# Exploring an antibody interface with Protein MIX23

The target is Protein MIX23 from Neoptera: MECEDFLEFQDIIKKLRDVDDMIVYALNNSTPVASFRNDKDPTKMCKELFSTLTKNYETREGKIKGCVHITADKVKELKELKDQKPDDSNLIKRLKKEQTKLRLLQTEVNVEEVIRERTFRLFHERCREFYRPPTLPL

The starting antibody Fv, numbered sequentially along its heavy (H:) and light (L:) chains, is: VH: QVQLVQSGAEVKKPGASVKVSCKAFGYTSPLHLIHWVRQAPGQGLEWVGWIASFVGETRYAQKFQGRVTMTRDTSISTAYMELSRLRSDDTAVYYCARSPLDNFDEFDSWGQGTMVTVSS VL: DIQMTQSPSSVSASVGDRVTIACQASQYIYGFLNWYQQRPGKAPQLLIYKGSNLQSGVPSRFSGSGSGTDFTLTINSLQPEDFATYYCQQDFSKSVTFGGGTKLEIK

Folding the sequences together gives this model.
């Protein structure tokens, strides 16, 4: 299962953040309002940035929450087995391992929320005169 | 329908430099990487590096570090690769290739290639 | 750098044959593996991305499988136009690497 080793899972998530990090770098290193006006079509640029950021967040969120779900189910299963065999040292060790992994995965959910909020605040500051994302027309 | 058109063949002497251009045609997303890949005669593909067109960030293969520079001019949709201190074993076809920023580096469009010949 | 090892380096086969080409990564790359076809005198073309996804316009006789470190390109019922060189390429690392290539020749 892709969720069995947290460090391998974390490597995948870090890989999936690379594009977002480049976008954040670009947004930070531009003069605030004028940076995208110098290109041929700043509205298209901002639309593409938003689409790319949104897609990447949805992908990472899906992977992290999927692993949280799988790991939480394993913890529940191991707790039930431990209740039946409370002196089984193998079950205790497996339960501790899965509980630690669950805590680390929940930290990754929190990290993603911070990244998402920061990045879309920056996106809004830099793109507001060119593009407002659709949930309602402007 | 992105088309990548590269500059023409070059003949250079050892110790010289070469600068190859890669111009994108067809309206596409500005969010992409331009990769440079070379192929010596009768040999396989060798990655040289990439440039992220919208920010100018670069990454080079270790073998070329210190000899290659990748740049771009976004106003004319053109990427450049310059290789310095040329040696005879730099003789190769140099391709540019585009990858979209949707989770990286599959090369969905390739230039026609630029032959660079290094001979005394 | 992640080293990519292709095998075999060349294959002789007839039209209608099934051919399998292997690619191994020196470390776990999950599913970040692409396959390219290069006909003589032409630029490479993308066939398979992310291990098993067929690029638009590529015939269904091509398929990719594998994950982690071991990947396979399979060509069912070879056609005359399939005689070319095939490369695998990992894109898990920021430093891209290619396999050494597999030349598919007519028997």

All structures and effects described here come from computational prediction, not from measurement.

## 1. What if H:tyrosine 27 goes to asparagine, H:leucine 31 to isoleucine and L:serine 93 to asparagine?

H:Tyr27 rests against the target's Lys44 and H:Leu31 against its Leu49, while L:Ser93 grazes Lys15 (target residues carry no prefix). Computed binding holds steady, so the starting design remains the incumbent, the best so far. H:Asn27 hydrogen-bonds to Lys44, H:Ile31 touches Met45, Glu48 and Leu49, and L:Asn93 has no lasting partner. The added contacts bring no net benefit.

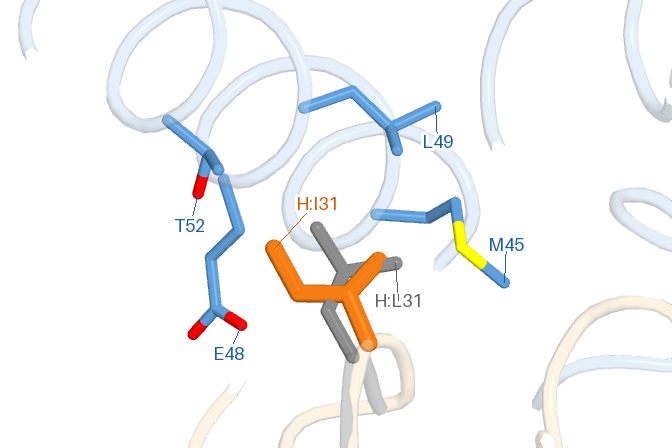
H:leucine 31 (gray) to isoleucine (orange), with target Met45, Glu48, Leu49 and Thr52 in blue. The close-ups each come from a single predicted structure, whose polar contacts are dashed; the text counts only contacts that most of the models share.

## 2. What does H:tyrosine 27 to phenylalanine do?

This removes the hydroxyl from the ring lying against Lys44. Computed binding is essentially unchanged. H:Phe27 lets go of the target and a few contacts shift elsewhere, suggesting that this ring's contact with Lys44 is dispensable.

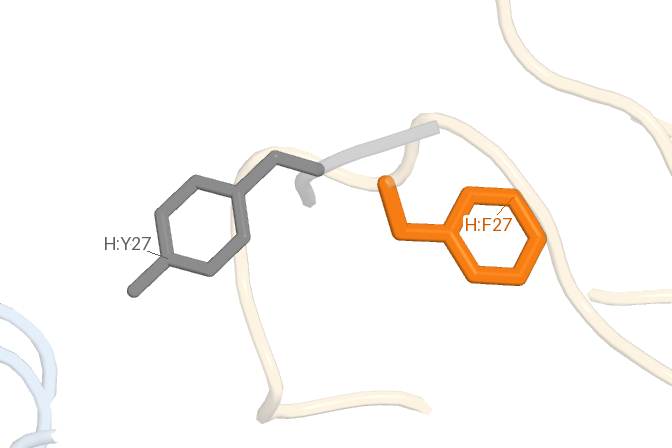
H:tyrosine 27 to phenylalanine, with the old binder overlaid on the new pose.

## 3. How about H:tyrosine 27 to phenylalanine, H:leucine 31 to histidine and L:tyrosine 30 to leucine?

The heavy-chain pair touch Lys44 and Leu49, while L:Tyr30 lies against Glu8 and Ile12 and hydrogen-bonds to Glu8's backbone. Computed binding goes down sharply, and the mutant cannot be reliably placed on the target. The first substitution was harmless alone, so suspicion falls on the others. Polar histidine, for instance, may suit greasy Leu49 poorly.

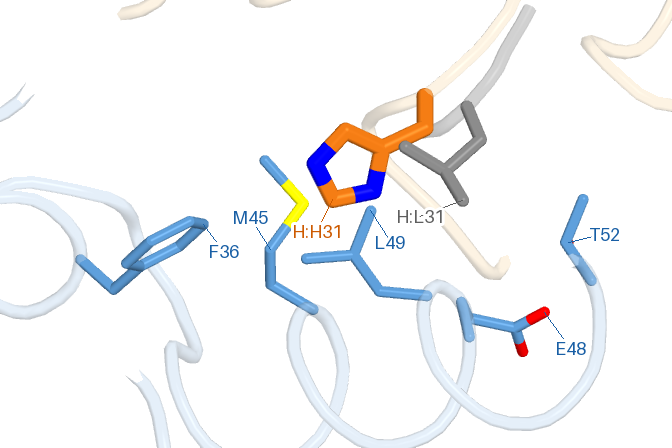
H:leucine 31 to histidine, overlaid on the earlier pose near target Met45, Glu48 and Leu49.

## 4. What follows from L:lysine 94 to tyrosine?

L:Lys94 forms a salt bridge with Asp18. With tyrosine, computed binding goes down steeply and no dependable binding geometry emerges. The lost charge may contribute, but so may the difficulty of fitting a rigid ring where a flexible chain sat.

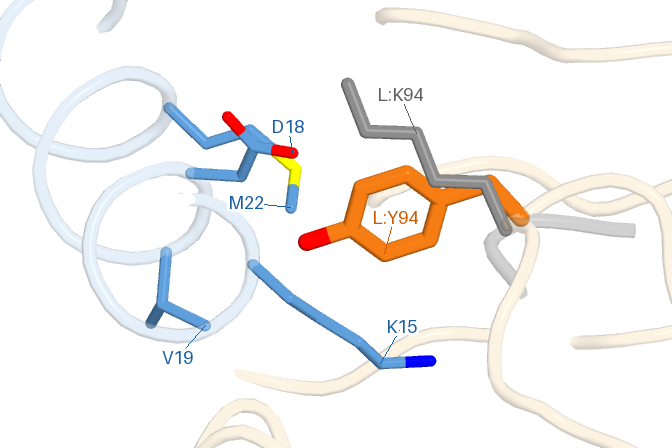
L:lysine 94 to tyrosine, beside target Lys15, Asp18, Val19 and Met22.

## 5. How does H:valine 55 to serine fare?

H:Val55, in the CDR-H2 loop, leans on Tyr25 and Ala26 of a target helix. Computed binding goes up, making this mutant the incumbent. Serine keeps both contacts, while H:Phe54 gains Met45, H:Glu57 gains Tyr25 and H:Pro30 gains Glu48. Although H:Asn103 loses Leu16, the smaller side chain may let the surrounding loops settle closer.

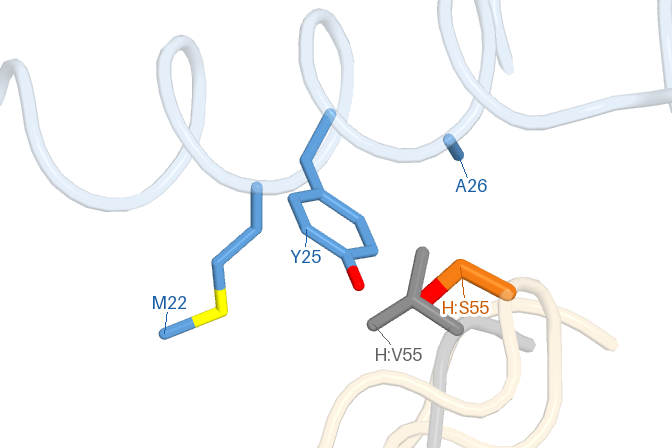
H:valine 55 to serine, beside target Met22, Tyr25 and Ala26.

## 6. What about H:glutamate 57 to leucine?

H:Glu57, in the same loop, now lies against Tyr25. Computed binding goes down with the substitution. Leucine touches the same ring, so the contacts do not explain the loss.

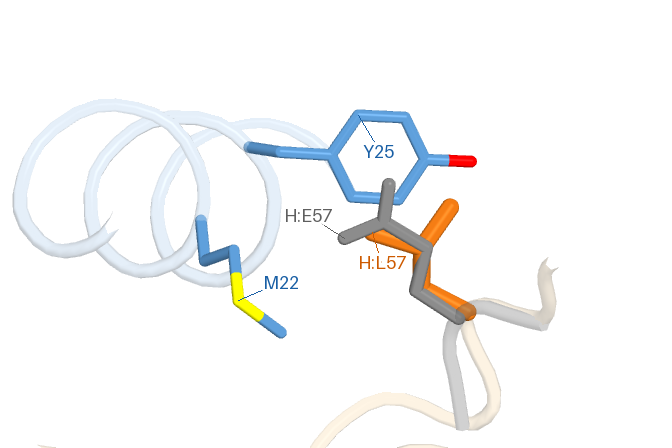
H:glutamate 57 to leucine, beside target Met22 and Tyr25.

## 7. What if H:proline 30 goes to leucine, H:aspartate 102 to leucine and H:phenylalanine 104 to tyrosine?

H:Pro30 in CDR-H1 touches Met45 and Glu48. In CDR-H3, H:Asp102 makes a salt bridge with Lys55, and H:Phe104 has no stable contact in the incumbent. Computed binding goes up, and all three substitutions carry forward.

H:Leu30 adds Lys44 to its contacts and hydrogen-bonds to Glu48 through its backbone. H:Leu102 trades the salt bridge for packing against Thr52, Lys55 and Asn56. H:Tyr104 hydrogen-bonds to Lys15 and Asp18 while covering Asp18, Val19 and Met22, and neighboring H:Asp105 gains a salt bridge to Lys15. Broader packing and the new hydroxyl plausibly help, though their shares cannot be separated.

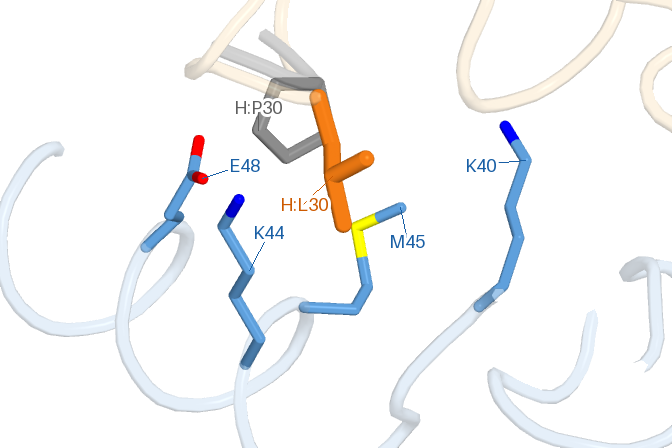
H:proline 30 to leucine, beside target Lys40, Lys44, Met45 and Glu48.

## 8. What comes of H:threonine 28 to glutamate, H:serine 55 to valine and L:lysine 94 to arginine?

H:Thr28 skims Lys44 and Glu48, H:Ser55 meets Tyr25 and Ala26, and L:Lys94 now only brushes Asp18. Computed binding goes down. H:Glu28 gains a backbone hydrogen bond to Lys44 and L:Arg94 a salt bridge to Asp18, but H:Tyr104 loses its hydrogen bonds, and H:Val55 and H:Glu57 miss Tyr25. Restoring valine probably costs something, and arginine may compete with H:Tyr104 for Asp18.

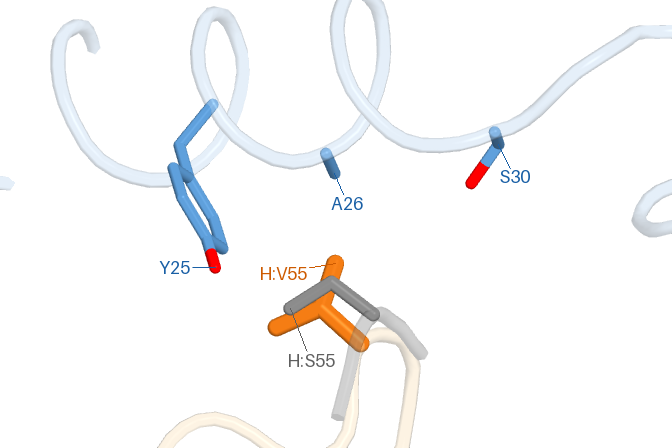
H:serine 55 to valine, beside target Tyr25, Ala26 and Ser30.

## 9. How about H:leucine 101 to tyrosine, H:leucine 102 to methionine and L:tyrosine 30 to isoleucine?

H:Leu101 nestles among Val19, Met22 and Ile23, and H:Leu102 against Thr52, Lys55 and Asn56. L:Tyr30 touches Glu8 and hydrogen-bonds to Asp11. Computed binding goes far down, leaving the complex's arrangement uncertain. Tyrosine may crowd the hydrophobic patch, though either other substitution could be responsible.

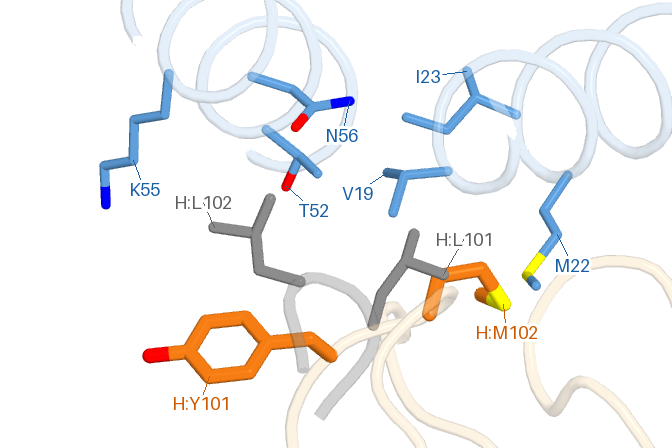
H:leucine 101 to tyrosine and H:leucine 102 to methionine, overlaid on the earlier pose near target Val19, Met22, Ile23 and Lys55.

## 10. What does H:phenylalanine 54 to aspartate do?

This CDR-H2 ring spans Met22, Ala26 and Met45. Without it, computed binding goes down heavily, and no trustworthy placement remains. A short, charged side chain probably leaves this nonpolar surface uncovered and is costly to bury.

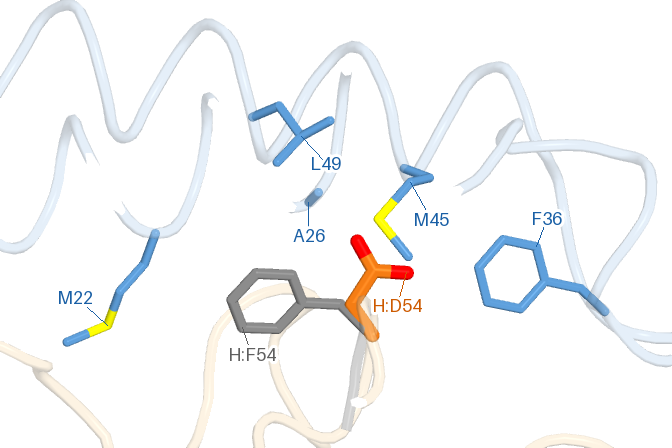
H:phenylalanine 54 to aspartate, overlaid on the earlier pose near target Met22, Ala26 and Met45.

## 11. What happens with L:serine 93 to lysine?

L:Ser93 in CDR-L3 scarcely reaches Lys15. Computed binding stays level, and the incumbent stands. Lysine finds no lasting partner, suggesting that this side chain contributes little.

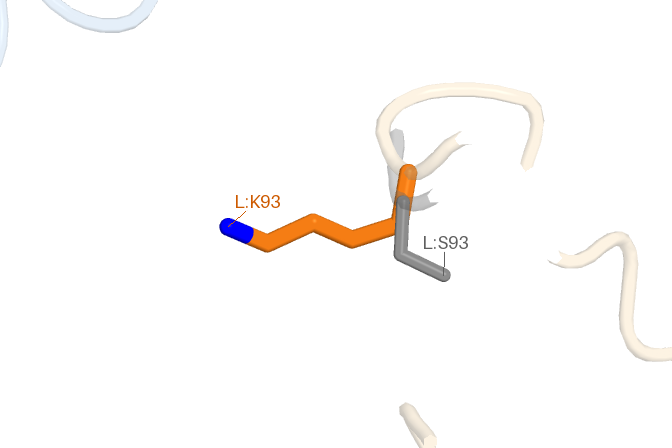
A close-up of L:serine 93 to lysine.

## 12. What if H:aspartate 105 goes to glycine, L:phenylalanine 32 to tyrosine and L:phenylalanine 92 to lysine?

All three engage Lys15: H:Asp105 by a salt bridge, L:Phe32 by packing and L:Phe92 by a backbone hydrogen bond. Computed binding goes up, and the trio joins the incumbent.

H:Gly105 gives up its contact, L:Tyr32 stays against Lys15, and L:Lys92 forms a salt bridge with Asp11. Elsewhere, framework residue H:Thr74 hydrogen-bonds to Asp39 in a target loop, L:Lys94 settles onto Asp18 and Met22, and H:Tyr104 leaves Val19. The new charge pair is a plausible contributor, but it is not tested alone.

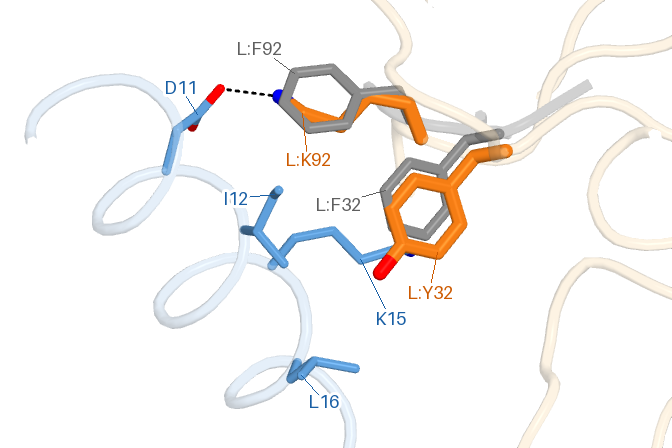
L:phenylalanine 92 to lysine and L:phenylalanine 32 to tyrosine, beside target Asp11, Ile12, Lys15 and Leu16.

## 13. How does H:glutamate 57 to lysine fare?

This reverses the charge next to Tyr25, and computed binding goes down. Lysine still touches Tyr25, while L:Lys94 loses Met22 and H:Tyr104 regains Val19. Since leucine also did worse, the position may prefer a negative charge, though no contact shows why.

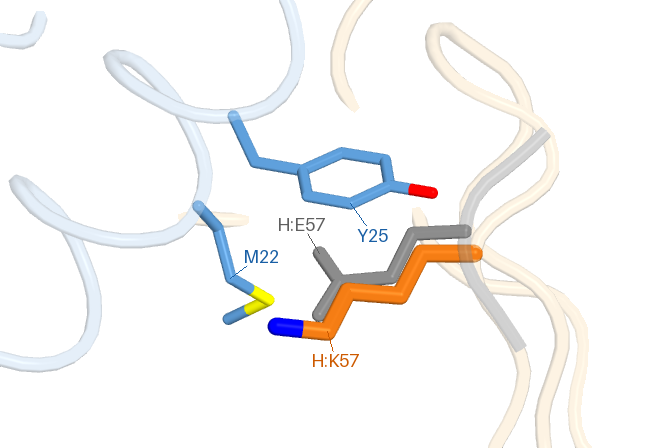
H:glutamate 57 to lysine, beside target Met22 and Tyr25.

## 14. What about L:lysine 94 to glutamine?

In the incumbent, L:Lys94 lies along Asp18 and Met22. Computed binding hardly moves, so lysine stays. Glutamine keeps both contacts and hydrogen-bonds to Asp18, while H:Thr74 loses its bond to Asp39. In this background, a flexible polar chain seems sufficient without a charge.

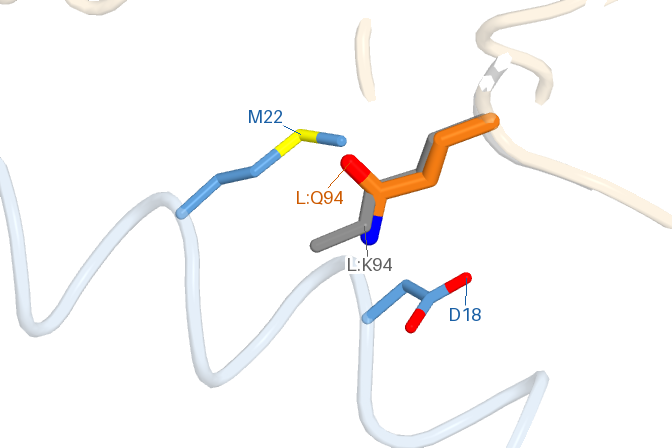
L:lysine 94 to glutamine, beside target Asp18 and Met22.

## 15. What follows from H:threonine 28 to isoleucine?

H:Thr28 makes only glancing contact with Lys44 and Glu48. The mutant leaves computed binding about where it was and is not kept. Isoleucine merely grazes Lys44, consistent with a position on the interface's rim.

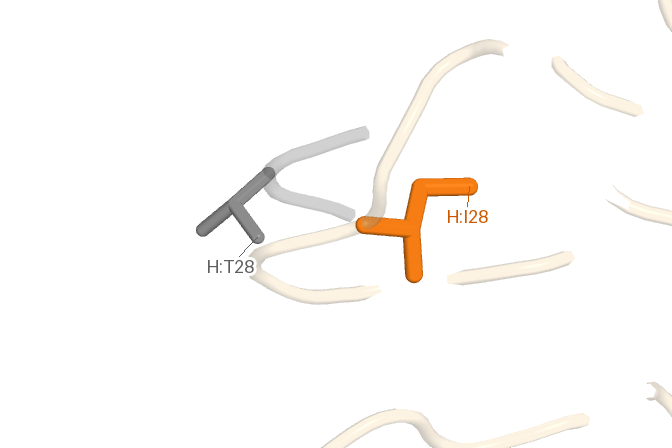
A close-up of H:threonine 28 to isoleucine.

## 16. What comes of H:leucine 30 to threonine, H:glutamate 57 to lysine and H:asparagine 103 to aspartate?

H:Leu30 covers Lys44, Met45 and Glu48, H:Glu57 meets Tyr25, and H:Asn103 has no regular partner. Computed binding goes down sharply. H:Thr30 hydrogen-bonds to Glu48 but packs only against Met45, H:Lys57 keeps Tyr25, and H:Asp103 stays unengaged. H:Tyr104 and H:Thr74 lose their hydrogen bonds. These losses may compound the cost already seen for H:Lys57 alone.

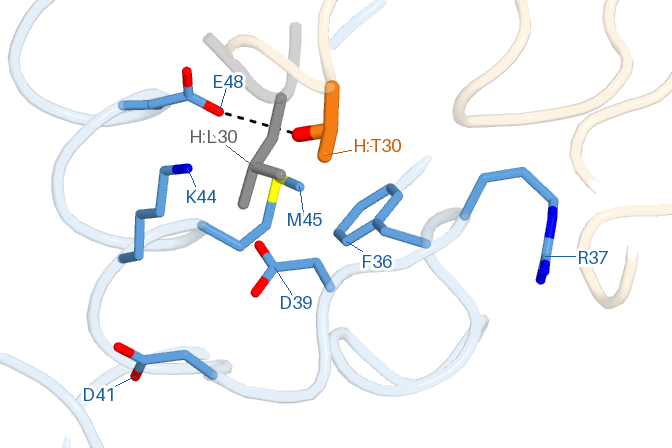
H:leucine 30 to threonine, near target Lys44, Met45 and Glu48.

## 17. What if H:leucine 33 goes to methionine, L:tyrosine 30 to leucine and L:aspartate 91 to glutamine?

H:Leu33 brushes Met22, and L:Asp91's backbone hydrogen-bonds to Lys15. L:Tyr30 covers Glu8, Asp11 and Ile12, with a hydrogen bond to Asp11. Computed binding goes down. H:Met33 packs against Met22, L:Gln91 keeps the backbone bond and L:Tyr28 gains a hydrogen bond to Glu8, but L:Leu30 loses Asp11. That loss is a likely cause: every mutant lacking L:Tyr30 does worse, though each also carries other substitutions.

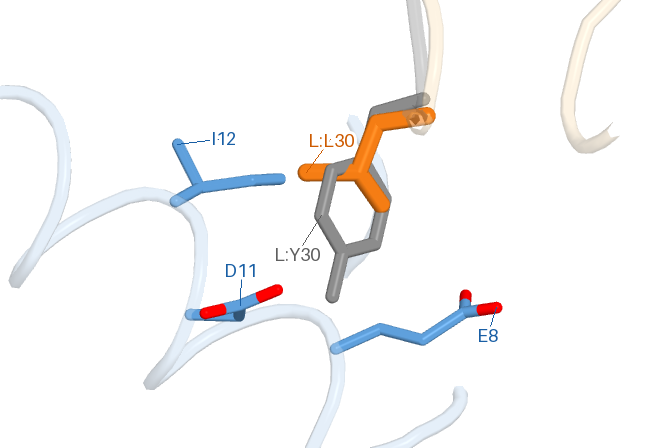
L:tyrosine 30 to leucine, beside target Glu8, Asp11 and Ile12.

## What does MIX23 want from a binder?

The best design combines the substitutions of mutants 5, 7 and 12, and its computed binding is far above the starting design's: VH: QVQLVQSGAEVKKPGASVKVSCKAFGYTSLLHLIHWVRQAPGQGLEWVGWIASFSGETRYAQKFQGRVTMTRDTSISTAYMELSRLRSDDTAVYYCARSPLLNYGEFDSWGQGTMVTVSS VL: DIQMTQSPSSVSASVGDRVTIACQASQYIYGYLNWYQQRPGKAPQLLIYKGSNLQSGVPSRFSGSGSGTDFTLTINSLQPEDFATYYCQQDKSKSVTFGGGTKLEIK

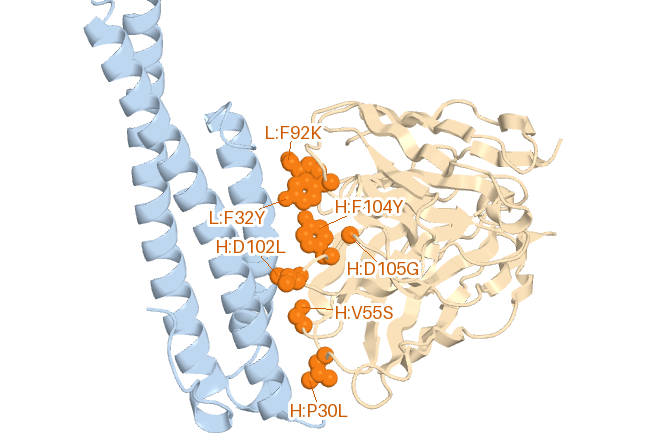
The final complex, with the target pale blue, the binder pale orange and side chains that differ from the start as orange spheres.

The predictions favor a hydrophobic center around the target's Met22, covered by aromatic H:Trp50 and H:Phe54 and aliphatic H:Leu101. Of these, only H:Phe54 is tested alone. Leucines at H:30, H:31 and H:102 extend the packing along the helical stretch from Lys44 to Asn56. Beside Tyr25, single substitutions support a small serine at H:55 and glutamate at H:57.

Near the target's charged residues, the favored design supplies polar partners: H:Tyr104 for Lys15 and Asp18, and L:Tyr30 and L:Lys92 for Asp11. That evidence comes from combined substitutions. L:94 suits a flexible lysine or glutamine, while H:27, H:28 and L:93 appear more forgiving.

The predictions argue against aspartate at H:54, tyrosine at L:94, and leucine or lysine at H:57. More tentatively, they discourage enlarging H:Leu101, shortening H:Leu30, replacing L:Tyr30 with an aliphatic residue, or gaining a contact at the expense of H:Tyr104's hydrogen bonds.